# Nanobody edits against the methyltransferase RsmD

The target was ribosomal RNA small subunit methyltransferase D (RsmD), a bacterial enzyme that methylates 16S rRNA. The site was an arginine-rich surface built around an exposed strand, with neighbouring loops and helices.

Target sequence: MKNNLLRIIGGEWRSRKLKFADVPGLRPTPDRVRETLFNWLQWHVPGARCLDLFAGSGALGLEALSRGARDVVMVEKHPAAAQALRDNLTLLGARNARLVHDDALRYLGRETEAFDLIFLDPPFRQKLLEPVLEKLFAQALLKQDGMIYLEQESEAETDFARFGLQVHRETTAGQVRSLLLVQS

Starting nanobody (VHH, 123 residues): QVQLVESGGGLVQAGGSLRLSCAASGSIGRIARQGWYRQAPGKERELVAAITGGGSTDYADSVKGRFTISRDNAKNTVYLQMNSLKPEDTAVYYCNFEVYIDPDNPNLLIEYWGKGTPVTVSS

Co-folded model of the target and the binder:
Amino acid sequence: MKNNLLRIIGGEWRSRKLKFADVPGLRPTPDRVRETLFNWLQWHVPGARCLDLFAGSGALGLEALSRGARDVVMVEKHPAAAQALRDNLTLLGARNARLVHDDALRYLGRETEAFDLIFLDPPFRQKLLEPVLEKLFAQALLKQDGMIYLEQESEAETDFARFGLQVHRETTAGQVRSLLLVQS
Amino acid sequence: QVQLVESGGGLVQAGGSLRLSCAASGSIGRIARQGWYRQAPGKERELVAAITGGGSTDYADSVKGRFTISRDNAKNTVYLQMNSLKPEDTAVYYCNFEVYIDPDNPNLLIEYWGKGTPVTVSS
Repeated sequence: MKNNLLRIIGGEWRSRKLKFADVPGLRPTPDRVRETLFNWLQWHVPGARCLDLFAGSGALGLEALSRGARDVVMVEKHPAAAQALRDNLTLLGARNARLVHDDALRYLGRETEAFDLIFLDPPFRQKLLEPVLEKLFAQALLKQDGMIYLEQESEAETDFARFGLQVHRETTAGQVRSLLLVQS
Repeated sequence: QVQLVESGGGLVQAGGSLRLSCAASGSIGRIARQGWYRQAPGKERELVAAITGGGSTDYADSVKGRFTISRDNAKNTVYLQMNSLKPEDTAVYYCNFEVYIDPDNPNLLIEYWGKGTPVTVSS
């Protein structure tokens, strides 16, 4: 029997296993990558306001909540994925989260409060990254000392300097390049 | 799975009226707030009207006295009655429901958004 299960790695909900929606192309960030990322962020997540802009299974946003984020906004446009996230937030007894069932760019156009941490795992090959980055900086949605986590295909070429960003950390798993970006 | 469906938009002459409806499909839960937003070409989405679970209403200054928000809780439906329409009311209108994920935790919310219904007001 095949189950779509997400494991929470650390924090309050460590080792909890959560069902996520069976949606084509929806796969959580692998455990190994999430462990590496949240080691990089261990002193930044507690008390942080976080955005999971392409929430999917909730792998990143739920991990941030588990590790003491102040609050997390999770954006997901697919109805089945949004419902599974709603169910999991109930199951966990989560606090201080807002789930937004809407398109990512439509959400960004109305948000006015900046974030400490922004997680960007957009669908590959849909050319969403640069419009998202443009909107984030036009709306001033990243705090001065904030960080962006980004997943992209390993062959992608993005000029982060054009947004005043530089790569602080990176790792590669298969064809996925995972980047932690800071302001220059 | 919950989805919001707007209806009632269309083309109308200035001075005319339209009534927008937005219904939630599926079991939605306890509603904290419902609203209507609009987005004109080249502009960001803006609040038009909102109604809380307790019945308090809020309106953008530009629509006060002309638009009325109302709801039917038994049908999980919110309405926007738009009277005395002006060309500047031309936009895509979106409905929004904010719903408690856990009624014992008021800071844990889900926002649902519809795909929008176009309204064109001709002069």

Numbering runs sequentially along each chain, not by an antibody scheme. The binder's CDR3 paired with the target strand A97–H101, between one target helix carrying R86, L89 and T90 and another carrying R106 and R110. Each design made one edit to the parent, meaning the best binder so far. All structures and effects on binding came from a prediction model's assessment of the interface, and none was measured.

## CDR3 along the target strand and helix

The first edit was E111K. Binder E111 formed salt bridges with target R98 and R110, packed against R98 and V100, and paired its backbone with L99 and H101. Given E111K, the model expected greatly diminished binding. It could not place the binder reliably, probably because a positive charge now fell between two arginines.

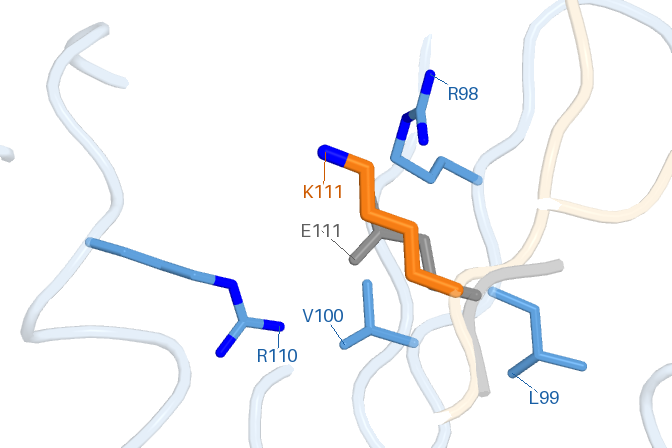
E111K laid onto the parent's pose near target R98, L99, V100 and R110, with the old side chain gray, the new one orange and target residues blue. Here and below, any dashes link polar atoms that lie close in one sampled model; the discussion ignores those that don't recur across predictions.

I101L changed a CDR3 residue that rested against target R86, L89 and T90. It yielded a binder predicted to grip much less firmly than the parent. No dependable pose emerged. Leucine is as large and greasy as isoleucine, so the position of the branch may have mattered, for packing or for loop shape.

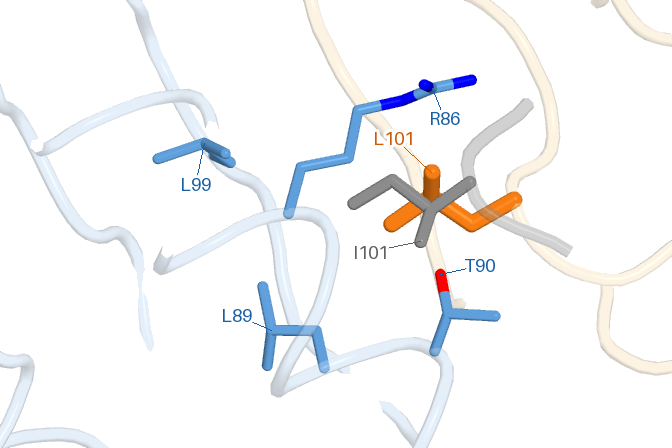
I101L with target R86, L89, T90 and L99.

E111R returned to the glutamate bridging target R98 and R110. Introduced into the parent, it produced a large predicted loss in binding. The pose was again uncertain. Arginine offers more hydrogen bonds than lysine but carries the same charge, which pointed to repulsion in both cases.

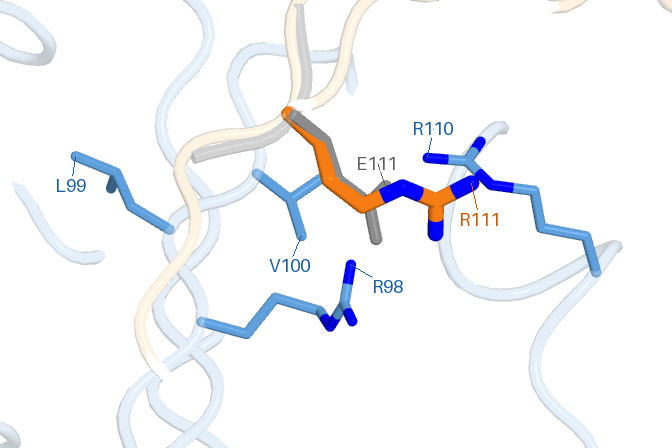
E111R laid onto the parent's pose near target R98, L99, V100 and R110.

Binder L108 sat against target L89, A94 and A97, a small hydrophobic patch. With L108F, the binder likely ranked far below the parent. The model settled on no convincing arrangement, perhaps because the rigid ring was too bulky for the patch.

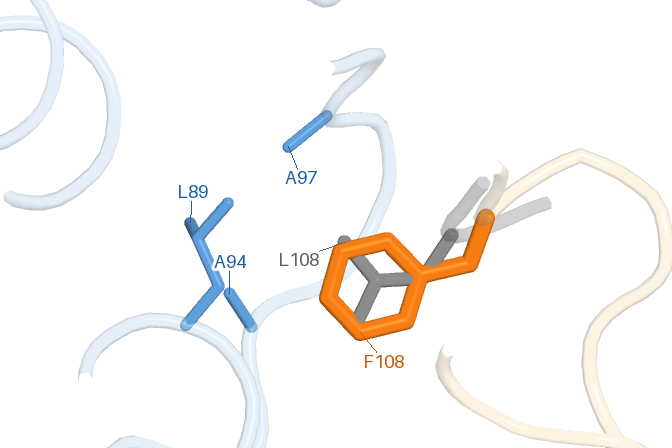
L108F with target L89, A94 and A97.

## Position 32 in CDR1

A32K replaced an alanine that had no consistent contact with the target. The change seemed to help predicted binding, and this design became the parent. The new lysine lay near target R98, a like charge, while binder R45 stopped packing against target R106. These contacts did not explain the gain.

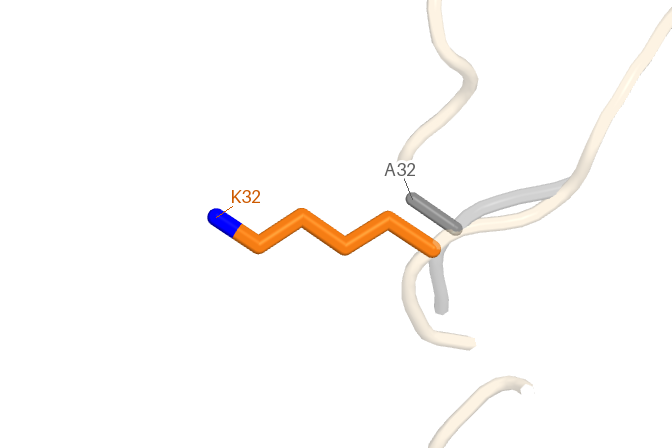
A32K, with no target residue close enough to draw.

## CDR3 at either end of the strand pairing

L109V, made on the A32K parent, altered a residue that hydrogen-bonded through its backbone to target A97 and L99. By the model's reckoning, the variant was about as good a binder as the parent, and it was not kept. Valine preserved both bonds and added packing against target R98, while binder E44 touched target G109. Backbone pairing was probably this position's main job.

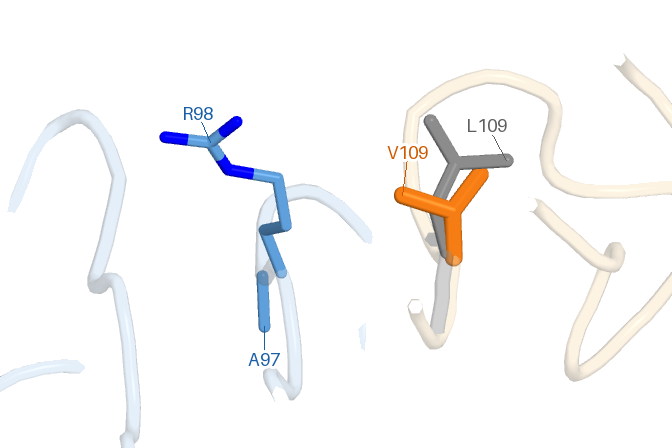
L109V with target A97 and R98.

L108P revisited the leucine covering target L89, A94 and A97. Given this edit, the model expected sharply diminished binding. Proline only grazed the two alanines, and binder N107 lost its backbone bond to target A97, although binder I101 gained one to target T90. Proline probably both uncovered the patch and distorted the start of the pairing.

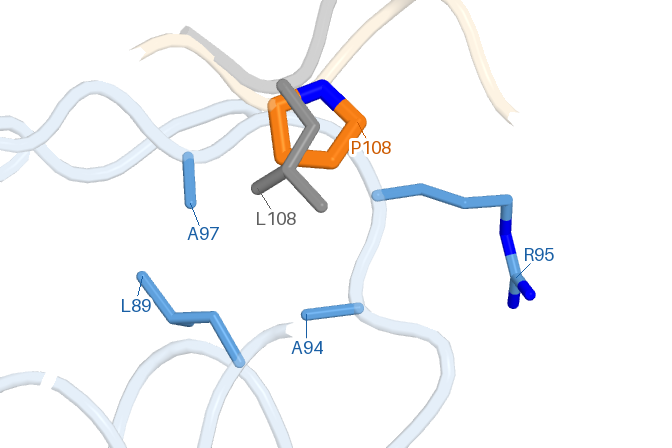
L108P with target L89, A94, R95 and A97.

L108N put a polar side chain on the same hydrophobic patch. It yielded a binder predicted to hold the target less firmly than the parent. Asparagine hydrogen-bonded to the backbone of target A94, N96 and A97 and leaned on R95, but no longer packed against L89. The bonds of binder N107 and I101 shifted as they had with proline. The new polar contacts apparently could not replace a well-fitting leucine.

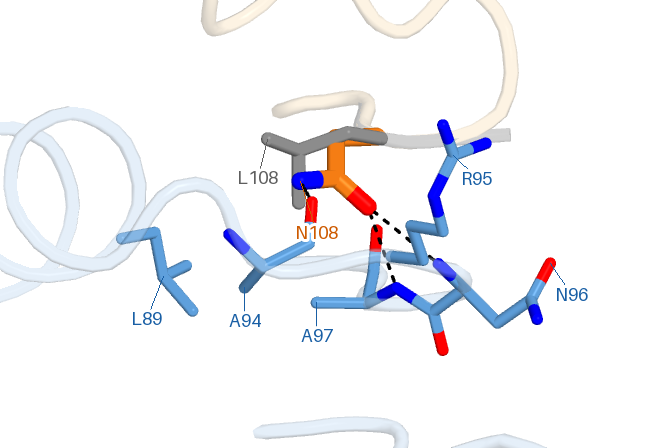
L108N with target L89, A94, R95, N96 and A97.

Y112Q replaced a binder tyrosine that hydrogen-bonded to target R86 and packed against H101. In the parent, the edit produced a predicted loss in binding. Glutamine exchanged both contacts for a hydrogen bond to H101, and binder E44 touched target G109. Losing the ring and the link to R86 plausibly outweighed those additions.

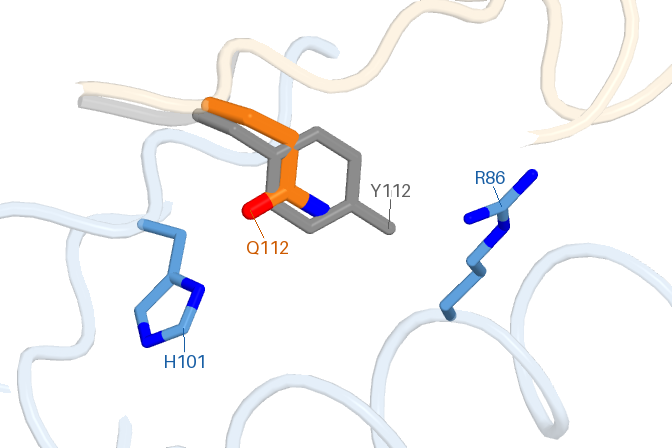
Y112Q with target R86 and H101.

## CDR1 beside target R86

Binder G29 only brushed target R86. With G29T, the binder likely ranked below the parent. Threonine made no lasting contact, and the neighbouring I28 lost its backbone hydrogen bond to R86. Glycine may have allowed a loop shape that a branched residue disfavored.

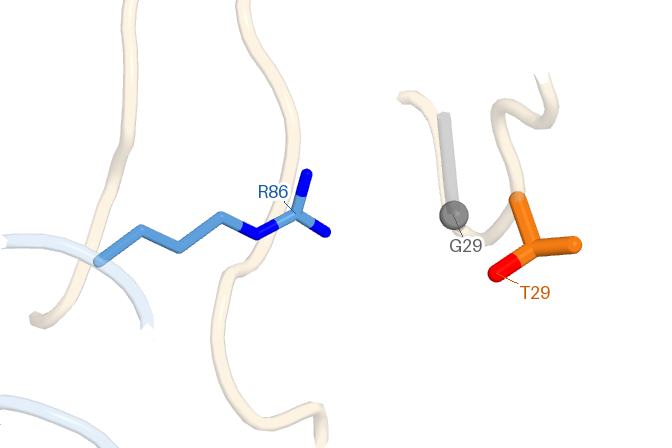
G29T with target R86.

I28L changed the binder residue making that backbone bond to target R86. It seemed to do essentially nothing to predicted binding, so the parent stayed. Leucine kept the bond, as might be expected for a contact that did not use the side chain.

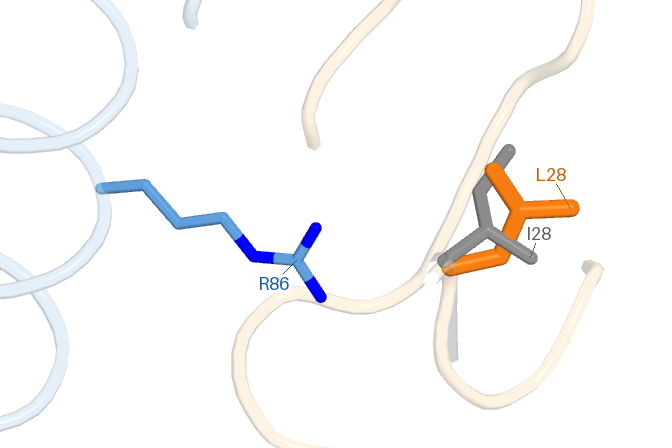
I28L with target R86.

## CDR3 and CDR1 around target R98 and R86

E98P replaced the glutamate near the start of CDR3 that formed a salt bridge with target R98. By the model's reckoning, this was a far weaker binder than the parent. Proline made no stable target contact. Binder N107 lost its backbone bond to target A97, and binder L108 came off target L89 and A94, despite new contacts from binder Q1, R45 and I101. Lost charge and a disturbed backbone could both have contributed.

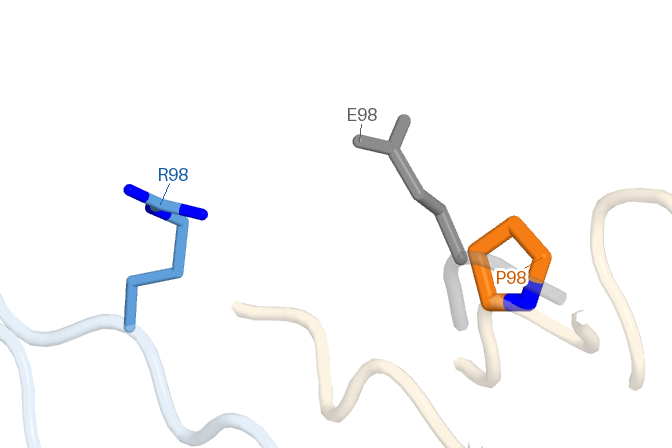
E98P with target R98.

I110W enlarged a binder residue packed against target R86 and L99. Given I110W, the model expected much poorer binding. It found no trustworthy pose, suggesting that the space between the target's helix and strand could not take an indole.

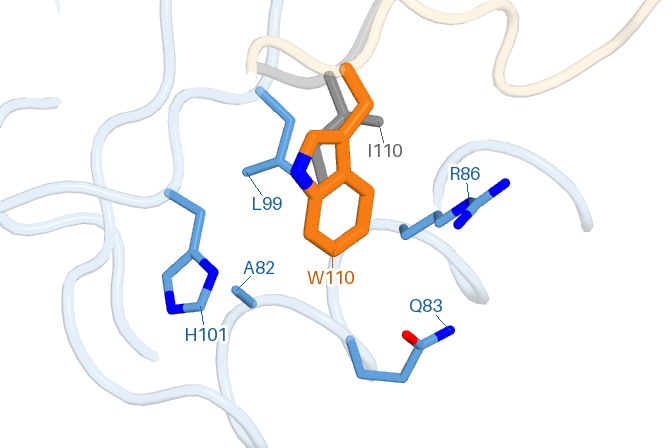
I110W with target A82, Q83, R86, L99 and H101.

Y112W altered the tyrosine that bonded to target R86 and lay against H101. It yielded a binder with a weaker predicted grip than the parent's. Tryptophan packed against target A82 and H101, and binder Q1, R45 and W113 gained contacts, but the bond to R86 disappeared. As with glutamine, tyrosine's particular combination of ring and hydroxyl seemed hard to replace.

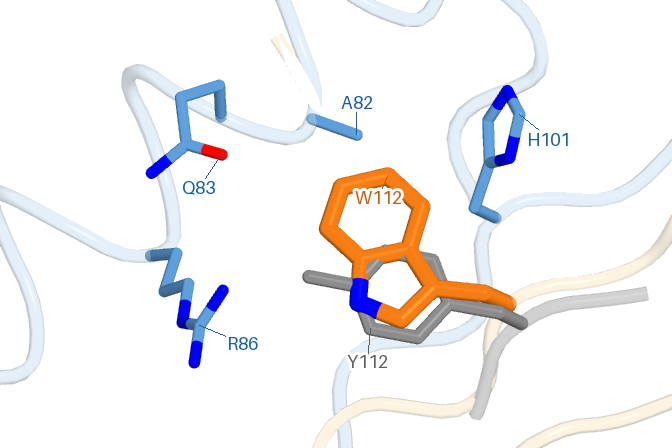
Y112W with target A82, Q83, R86 and H101.

I28V shortened the CDR1 residue whose backbone bonded to target R86. It produced no net change in predicted binding and was not carried forward. The bond survived again, suggesting that the exact aliphatic side chain mattered little.

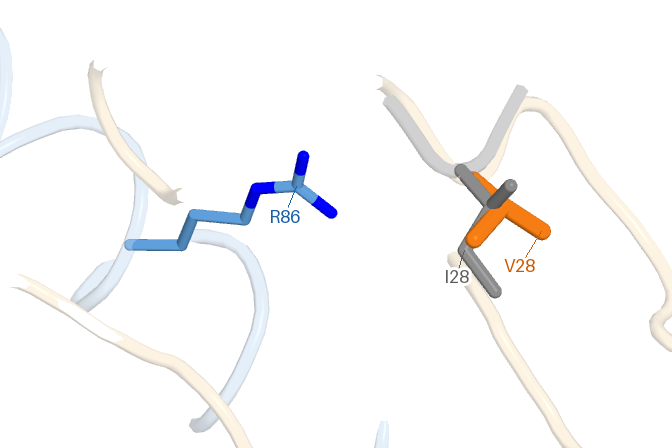
I28V with target R86.

I110T made the residue against target R86 and L99 smaller and more polar. With it, the binder likely ranked below the parent. Threonine still packed against L99 and hydrogen-bonded to its backbone, but lost R86. Binder I28 also let go of target R86, and binder Y94 of target R106. Threonine was probably too short to engage R86.

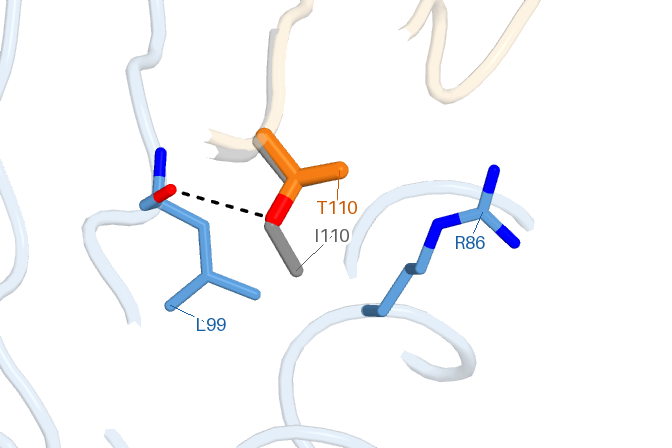
I110T with target R86 and L99.

I110E placed an acid at the same position, where isoleucine packed against target R86 and L99. The change seemed to help predicted binding, and the design became the parent. Glutamate kept both packing contacts and added a salt bridge to target R86 and a hydrogen bond to H101. Binder Y112 also bonded to target H101, and binder R45 packed against target R110. The I28 and Y94 contacts were lost as with threonine, as was binder E111's packing on target R98. Glutamate's carbon chain probably stood in for isoleucine while its tip complemented the arginine.

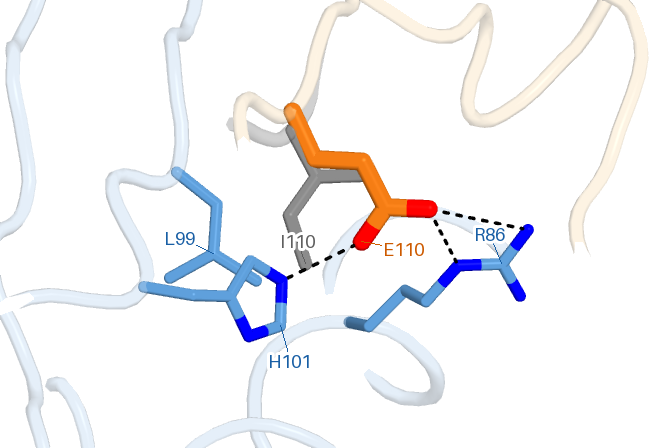
I110E with target R86, L99 and H101.

## The whole interface

The best design was A32K/I110E. It had a confidently modelled interface and was predicted to bind far better than the starting nanobody.

Final sequence: QVQLVESGGGLVQAGGSLRLSCAASGSIGRIKRQGWYRQAPGKERELVAAITGGGSTDYADSVKGRFTISRDNAKNTVYLQMNSLKPEDTAVYYCNFEVYIDPDNPNLLEEYWGKGTPVTVSS

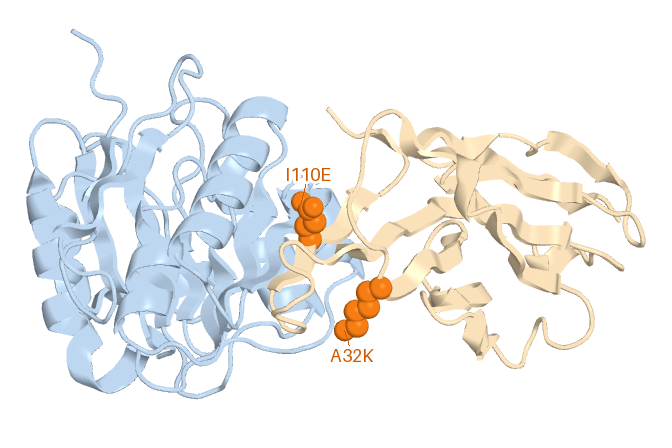
The final complex, with the target pale blue, the binder pale orange and the side chains that differ from the start as orange spheres.

The predictions favored a CDR3 that paired with the target strand through the backbones of binder N107, L109 and E111, and that offered acids to the surrounding arginines. Binder E98 met target R98, binder E110 met target R86, and binder E111 bridged target R98 and R110.

Nonpolar and aromatic contacts appeared to need a close fit: leucine at binder 108 on target L89, A94 and A97, isoleucine at 101 against the target helix, and tyrosine at 112 against target H101. Glycine was preferred to threonine at binder 29, and lysine was favored at 32 for unclear reasons. Binder positions 28 and 109, which worked mainly through their backbones, tolerated the aliphatic swaps tried.

The edits to avoid, according to the model, were a positive charge at binder 111, proline at 98 or 108, bulky rings at 108 or 110, and short polar residues that gave up packing at those last two positions.